User: The target is single-stranded DNA-binding protein from Bacteroidota.

Target sequence: MSTLRNKVQLVGHLGNDPLIKTTSTGTNYSVLRLATNDLFKNKAGEWVEEVQWHTLVVWGNQNNTIEKKCQRGTKLMVEGKLTYRNYENADGVKQYVTEIKVDNFMVLSESNGAKEDSPKLPDETEDDLPF

Starting minibinder: MTIEEAMQTLRELYRVIKEKTADLKRAIRNGDSAAAIRQIMNTIAMASGLFRMYMDKYEMLKAMAQ

Predicted starting complex, target first:
């Protein structure tokens, strides 16, 4: 096996409700779209926000958590590997895909859905944070 | 990303670090498997790395607001 390090860490929001699929051998998997926000300085010297979309592939038992806790808008922290693959489309043209094979993730905030409840009191904050 | 969004992400990451650190102490005390302990440590490491990166983003956003 390769000894090269291949690690990606992201924080972002899901763009789609998860769809859990099963292979012919019984393995669960899902393909998710994760949005991340970045800043860059344009030619005019102004800071501009850019949204980047990442394709995540999640294999196996982690999909139990995805099914139970994740939906469009869920905020995740994600760690995985950058992967590259290709396929030929119906016209025989080779297509190249960049994906992140997820090794670990955690929900940072749950989606609120369409609720109109009163806001809950803020969680207790840690006094030793700088803000 | 706004300053407020960065601050919220930092708070969320800090909460994960604190909760998982407590989980780690319990897992060690209880003699949980090496694999279980390693998974908790990996989560702490992931959240800590992201915290540092988001701290840098927060500082940059504050500098922009000057």
């Amino acid at each position: 096996m390769s000894t090269l390090r291949n690690k990606v860490q992201l924080v972002g929001h899901l763009g789609n409700d998860p769809l859990i699929k099963t292979t012919s051998t019984g393995t669960n998997y899902s393909v998710l779209r994760l949005a991340t926000n970045d800043l860059f300085k344009n030619k005019a010297g102004e800071w501009v926000e850019e949204v980047q979309w990442h394709t995540l592939v999640v294999w196996g038992n982690q999909n139990n958590t995805i099914e139970k806790k994740c939906q469009r808008g869920t905020k995740l922290m994600v760690e995985g590997k950058l992967t590259y693959r290709n396929y030929e489309n119906a016209d025989g043209v080779k297509q190249y895909v960049t994906e992140i094979k997820v090794d670990n993730f955690m929900v940072l905030s749950e989606s609120n859905g369409a609720k109109e409840d009163s806001p809950k009191l803020p969680d207790e904050t840690e006094d030793d944070l700088p803000f | 990303m706004t300053i407020e969004e960065a601050m919220q992400t930092l708070r969320e990451l800090y909460r994960v670090i604190k909760e998982k650190t407590a989980d780690l102490k319990r897992a060690i005390r209880n003699g949980d498997s090496a694999a279980a302990i390693r998974q908790i440590m990996n989560t702490i490491a992931m959240a800590s790395g992201l915290f540092r990166m988001y701290m840098d983003k927060y500082e940059m956003l504050k500098a922009m607001a000057q």

All structures and binding outcomes here are computed predictions, not measurements.

The first step makes two replacements in the binder, L10F and F51I. L10 rests against target F131, and F51 against target L129. What happens to binding?

Reply: It likely goes down, so the starting design remains the template. F10 touches target P130 and F131, but I51 has no steady partner. Binder R11 also loses target F131, and binder Y14 its hydrogen bond to target D128. The pair may fit the target's tail less well, though neither replacement can be singled out.

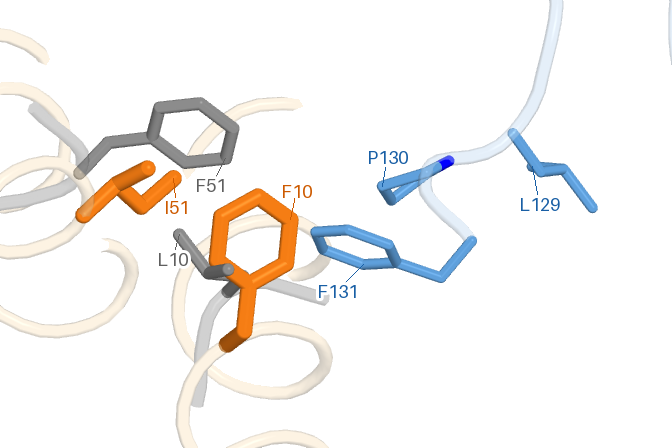
L10F and F51I near target L129, P130 and F131, with old side chains gray, new ones orange and target residues blue. Dashes in these pictures mark polar contacts in a single prediction; the discussion ignores those that don't recur across predictions.

User: Binder Y54 lies against target V11. Is the Y54K variant a poorer binder than the template?

Reply: Yes, it is predicted to be far poorer. No reliable bound arrangement emerges. Lysine probably cannot cover the nonpolar valine as an aromatic ring does, and its charge is costly to bury.

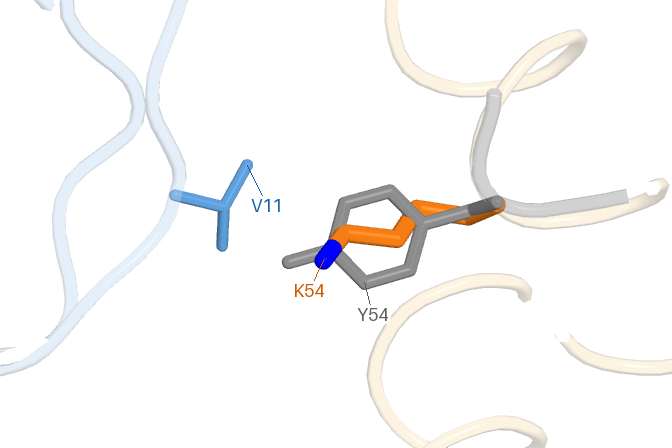
Y54K beside target V11.

User: Binder E5, in the first helix, sits close to target E49. Is binding diminished in the E5R variant?

Reply: No, predicted binding is enhanced, and this becomes the template. R5 forms a salt bridge with E49. Elsewhere, binder T2 gains contact with target L39, while binder M60 leaves target W47. Turning a repulsion between two acids into an attraction is the likely benefit.

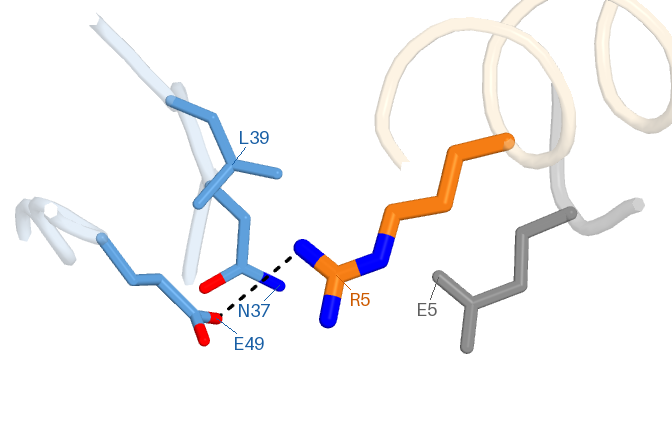
E5R with target N37, L39 and E49.

User: Next come R5I and M46I. R5 pairs with target E49, while M46, in the second helix, touches target M77, V78, E79, N104 and F105. Is this variant going to bind worse?

Reply: Yes, far worse, according to the prediction. Its placement is too uncertain to assign contacts. Isoleucine cannot form the salt bridge, and its short, branched shape may lack methionine's reach across the target's strands. The two effects are not separated here.

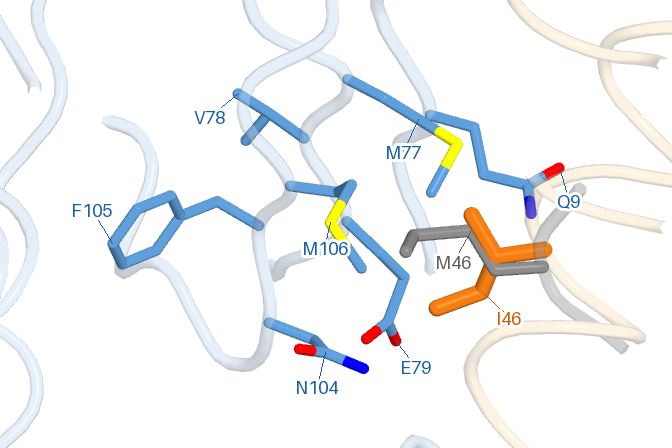
M46I among target M77, V78, E79, N104 and F105.

User: Binder A47 touches target M77. Judge the A47Y variant: does binding drop?

Reply: Yes, modelled binding drops steeply. The binder finds no convincing position, probably because a space suited to alanine's methyl group cannot take a tyrosine ring.

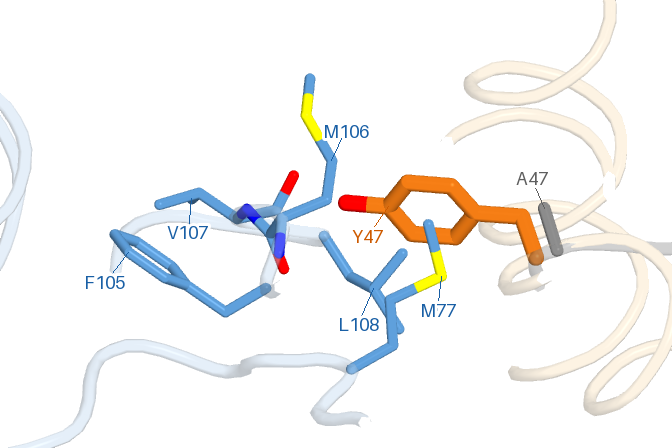
A47Y laid onto the template's pose, near target M77, M106 and L108.

User: A47F replaces the same alanine against target M77. What happens to binding?

Reply: It likely goes far down, again without a dependable complex. Phenylalanine lacks tyrosine's hydroxyl, so the shared result points to bulk as the problem.

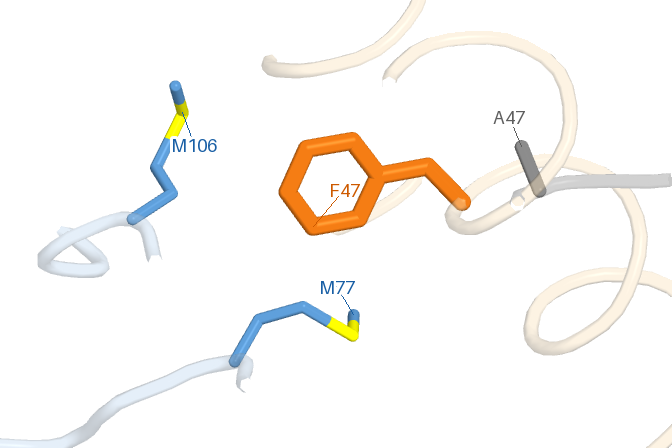
A47F beside target M77 and M106.

User: Binder L13 meets target L108. Is the L13W variant a poorer binder than the template?

Reply: Yes, it is expected to be much poorer, and how it would dock is unclear. Tryptophan is hydrophobic too, but its broad, rigid ring probably crowds the spot where the two leucines meet.

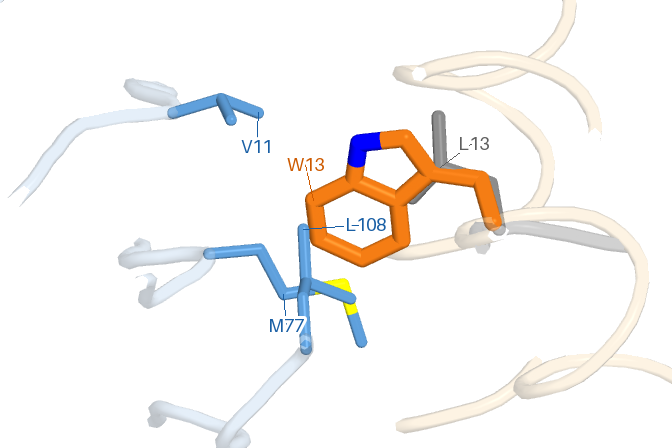
L13W laid onto the template's pose, with target V11, M77 and L108.

User: Binder R11 forms a salt bridge with target E126 and lies along target L129 and F131. Is binding diminished in the R11E variant?

Reply: Yes, it is predicted to be greatly diminished, with no trustworthy bound structure. The target's tail is rich in acidic residues, so reversing this charge plausibly trades attraction for repulsion.

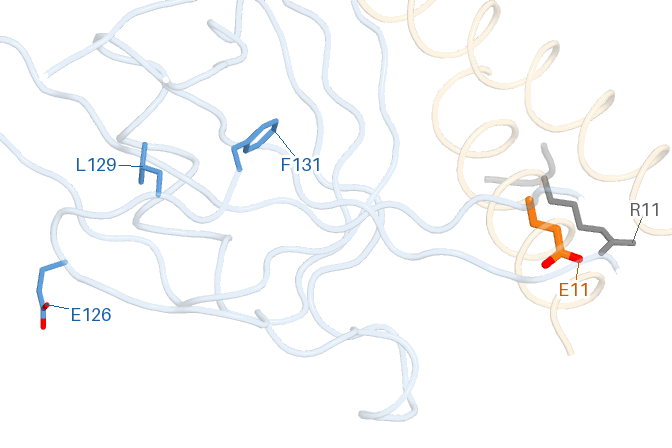
R11E near target E126, L129 and F131.

User: This step combines R5Q and T9Y. R5 pairs with target E49, and T9 hydrogen-bonds to target K75. Is the variant going to bind worse?

Reply: Yes, computed binding is much worse, and the new contacts cannot be read reliably. Glutamine removes the positive charge, while tyrosine may be too long to reproduce threonine's hydrogen bond. Either or both could be responsible.

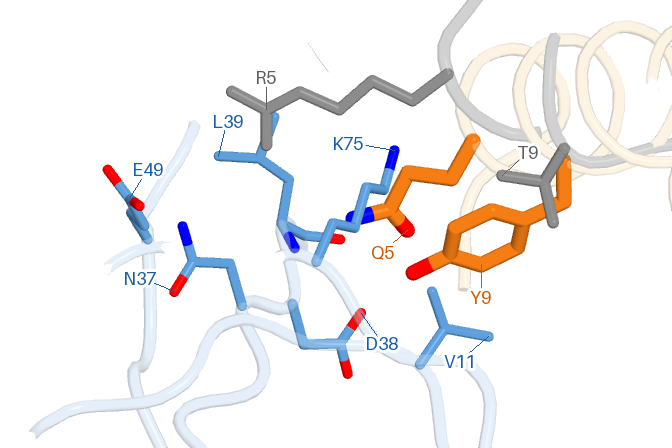
R5Q and T9Y with target residues including E49 and K75.

User: Binder K57 makes a salt bridge with target D38. Judge the K57N variant: does binding drop?

Reply: Yes, it drops in the prediction. N57 has no lasting target contact. Binder M1 gains a backbone hydrogen bond to target E49, but binder T2 loses target L39, and binder M7 and L10 lose target F131. Asparagine is shorter and neutral, so the missing charge pair is the likeliest cause.

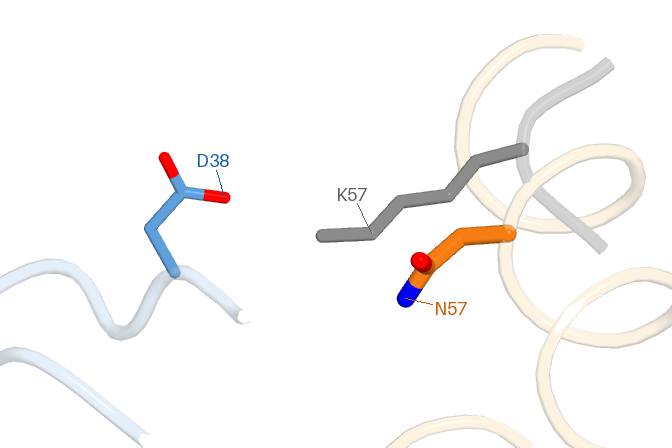
K57N beside target D38.

User: Binder T43 leans on target M106. What happens to binding in the T43D variant?

Reply: It likely goes down. D43 keeps M106 and adds a hydrogen bond to target N104. Binder L13 gains target M77, while binder M46 trades target V78 for M106. The cost of putting a charge beside a nonpolar methionine may outweigh the new bond.

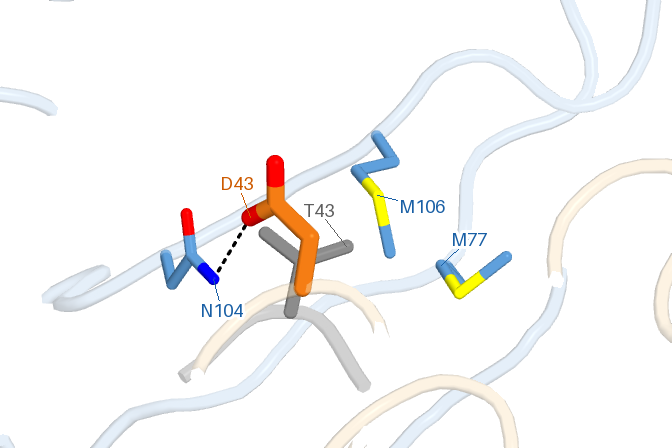
T43D with target M77, N104 and M106.

User: Binder L50 nestles among target Q9, V11 and M77. Is the L50M variant a poorer binder than the template?

Reply: Yes, a poorer one, as modelled. M50 keeps Q9 and M77 but misses V11, and binder M46 loses target V78. Leucine's branched end seems to fill this patch better than a slender methionine.

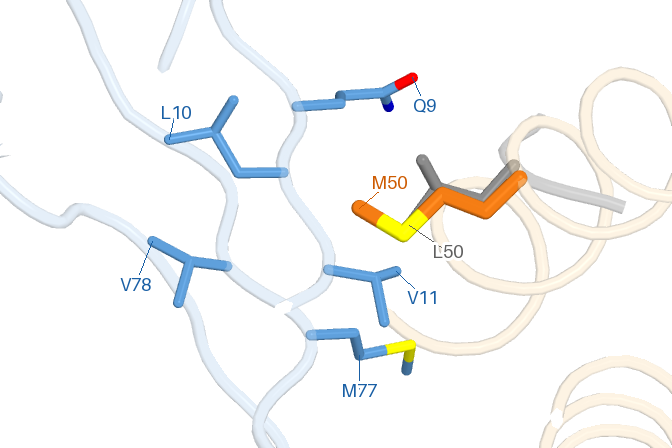
L50M among target Q9, V11, M77 and V78.

User: Binder Y58 touches target F131. Is binding diminished in the Y58L variant?

Reply: No, predicted binding is essentially undiminished, and the template stays as it is. L58 has no steady partner, and binder T2, Y14 and F51 lose their links to target L39, D128 and L129, respectively. These contacts may contribute little, since losing them makes no clear difference.

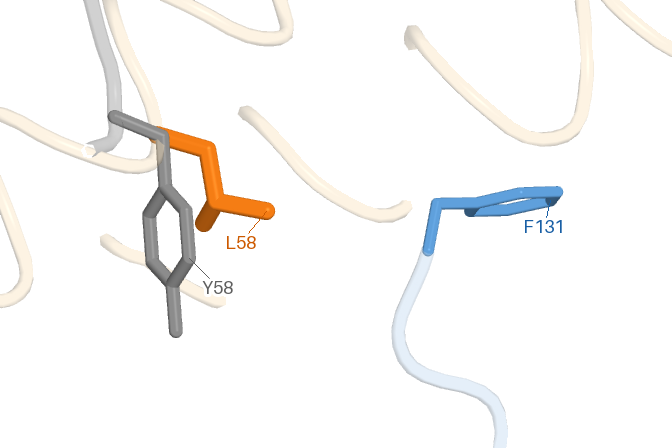
Y58L beside target F131.

User: Now R5E comes with M7E. R5 bridges to target E49, and M7 rests on target F131. Is this variant going to bind worse?

Reply: Yes, it is expected to bind worse. E5 again faces the like charge of E49, E7 still touches F131, and binder T2 loses target L39. Undoing the favorable E5R probably contributes, while the effect of M7E alone is unknown.

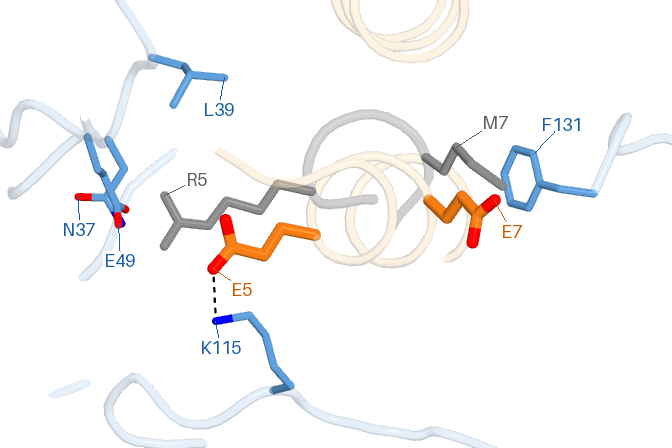
R5E and M7E with target L39, E49 and F131.

User: L50Q replaces the binder leucine that contacts target Q9, V11 and M77. Judge this variant: does binding drop?

Reply: Yes, computed binding drops sharply, leaving no credible docking arrangement. A polar amide is probably hard to bury against valine and methionine, which would explain why it fares worse than the nonpolar L50M.

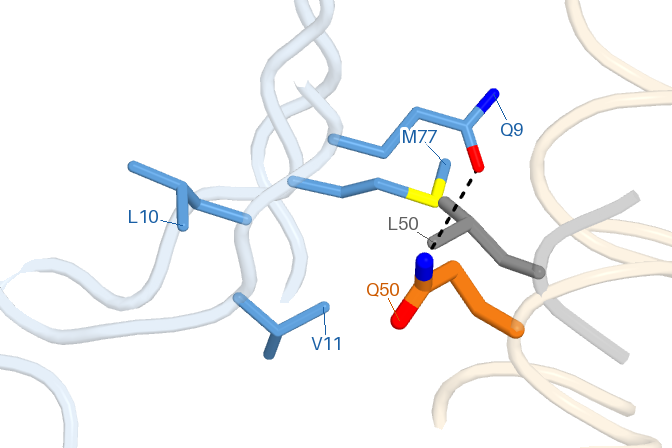
L50Q near target Q9, V11 and M77.

User: The next step pairs T43L with Y54W. T43 touches target M106, and Y54 touches target V11. What happens to binding?

Reply: It likely goes up, and both replacements join R5 in the template. L43 and W54 keep the same partners. Binder M1 gains a backbone hydrogen bond to target E49, and binder L61 picks up target L39 as binder T2 loses it. Larger hydrophobic side chains may cover M106 and V11 more fully, though neither replacement can take the credit alone.

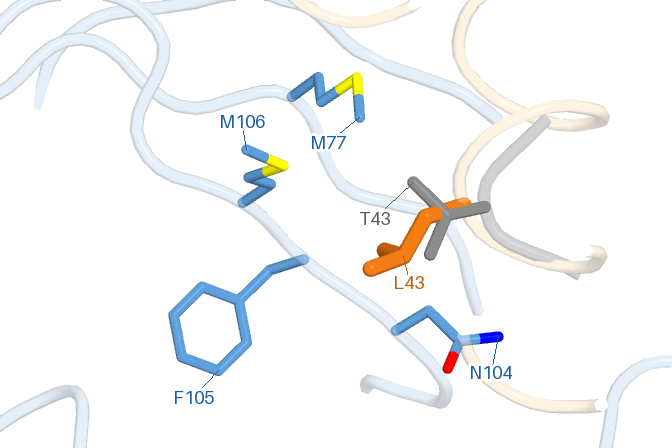
T43L with target M77, N104 and M106.

User: Binder G49 has no regular contact with the target. Is the G49S variant a poorer binder than the template?

Reply: No, it is predicted to be a better binder and becomes the template. S49 hydrogen-bonds to target Q9, although binder M7, L10 and R11 all lose target F131. The added bond is the likely benefit, and replacing flexible glycine may also steady the helix.

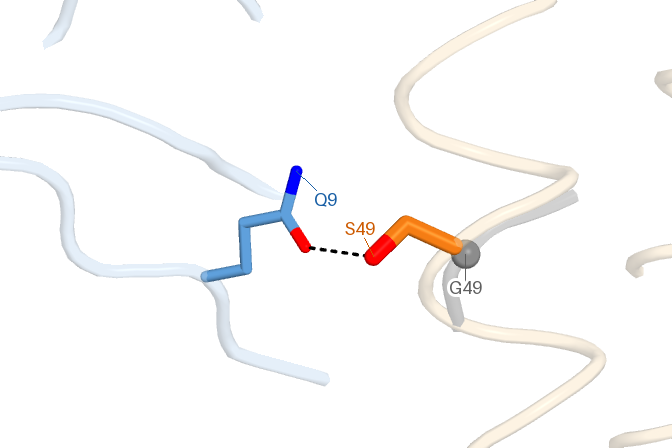
G49S beside target Q9.

User: Y58R and A63E change two binder residues that have no steady target contact in this template. Is binding diminished?

Reply: Yes, modelled binding is greatly diminished, so neither is kept. R58 finds no partner, and E63 only grazes target W47. Binder K57 gains a hydrogen bond to the backbone of target N37, and binder L61 contacts target L39. These contacts do not explain the decline.

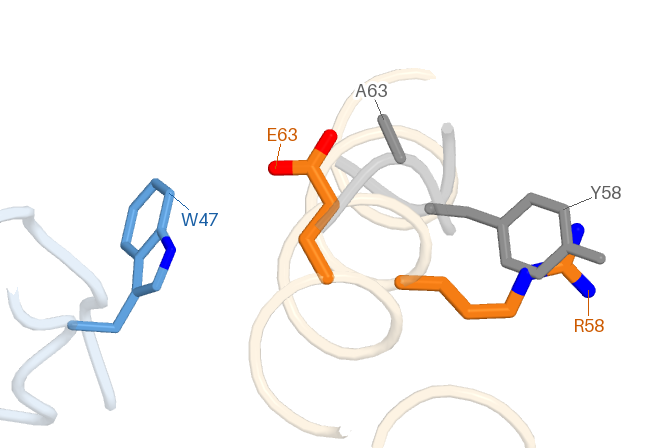
Y58R and A63E with target W47.

User: Which design is best overall?

Reply: The one carrying E5R, T43L, G49S and Y54W. It is predicted to bind far better than the starting design, with a confidently modelled interface.

Final sequence: MTIERAMQTLRELYRVIKEKTADLKRAIRNGDSAAAIRQIMNLIAMASSLFRMWMDKYEMLKAMAQ

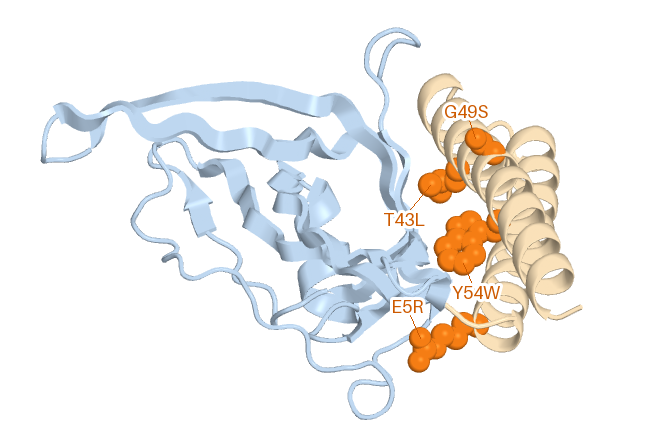
The final complex, with the target pale blue, the binder pale orange and side chains that differ from the start as orange spheres.

User: What does this target want from a binder?

Reply: The predictions favor a closely fitted hydrophobic face against the target's strands, around V11, M77, M106 and L108. On the binder, that means leucine at 13 and 50, a small residue at 47, and methionine retained at 46. Leucine at 43 and tryptophan at 54 are favored as a pair.

Around that face, they favor complementary polar groups: binder R5 with target E49, binder S49 with target Q9, and binder T9 and E12 retained beside target K75. Binder R11 and K57 also appear worth keeping positive, although neither holds a steady contact in the final complex. Contacts with target F131 seem dispensable.

They disfavor large rings at binder positions 13 and 47, polar or charged replacements on the hydrophobic face at 43, 50 and 54, and acidic residues at 5 or 11, near the target's own acids.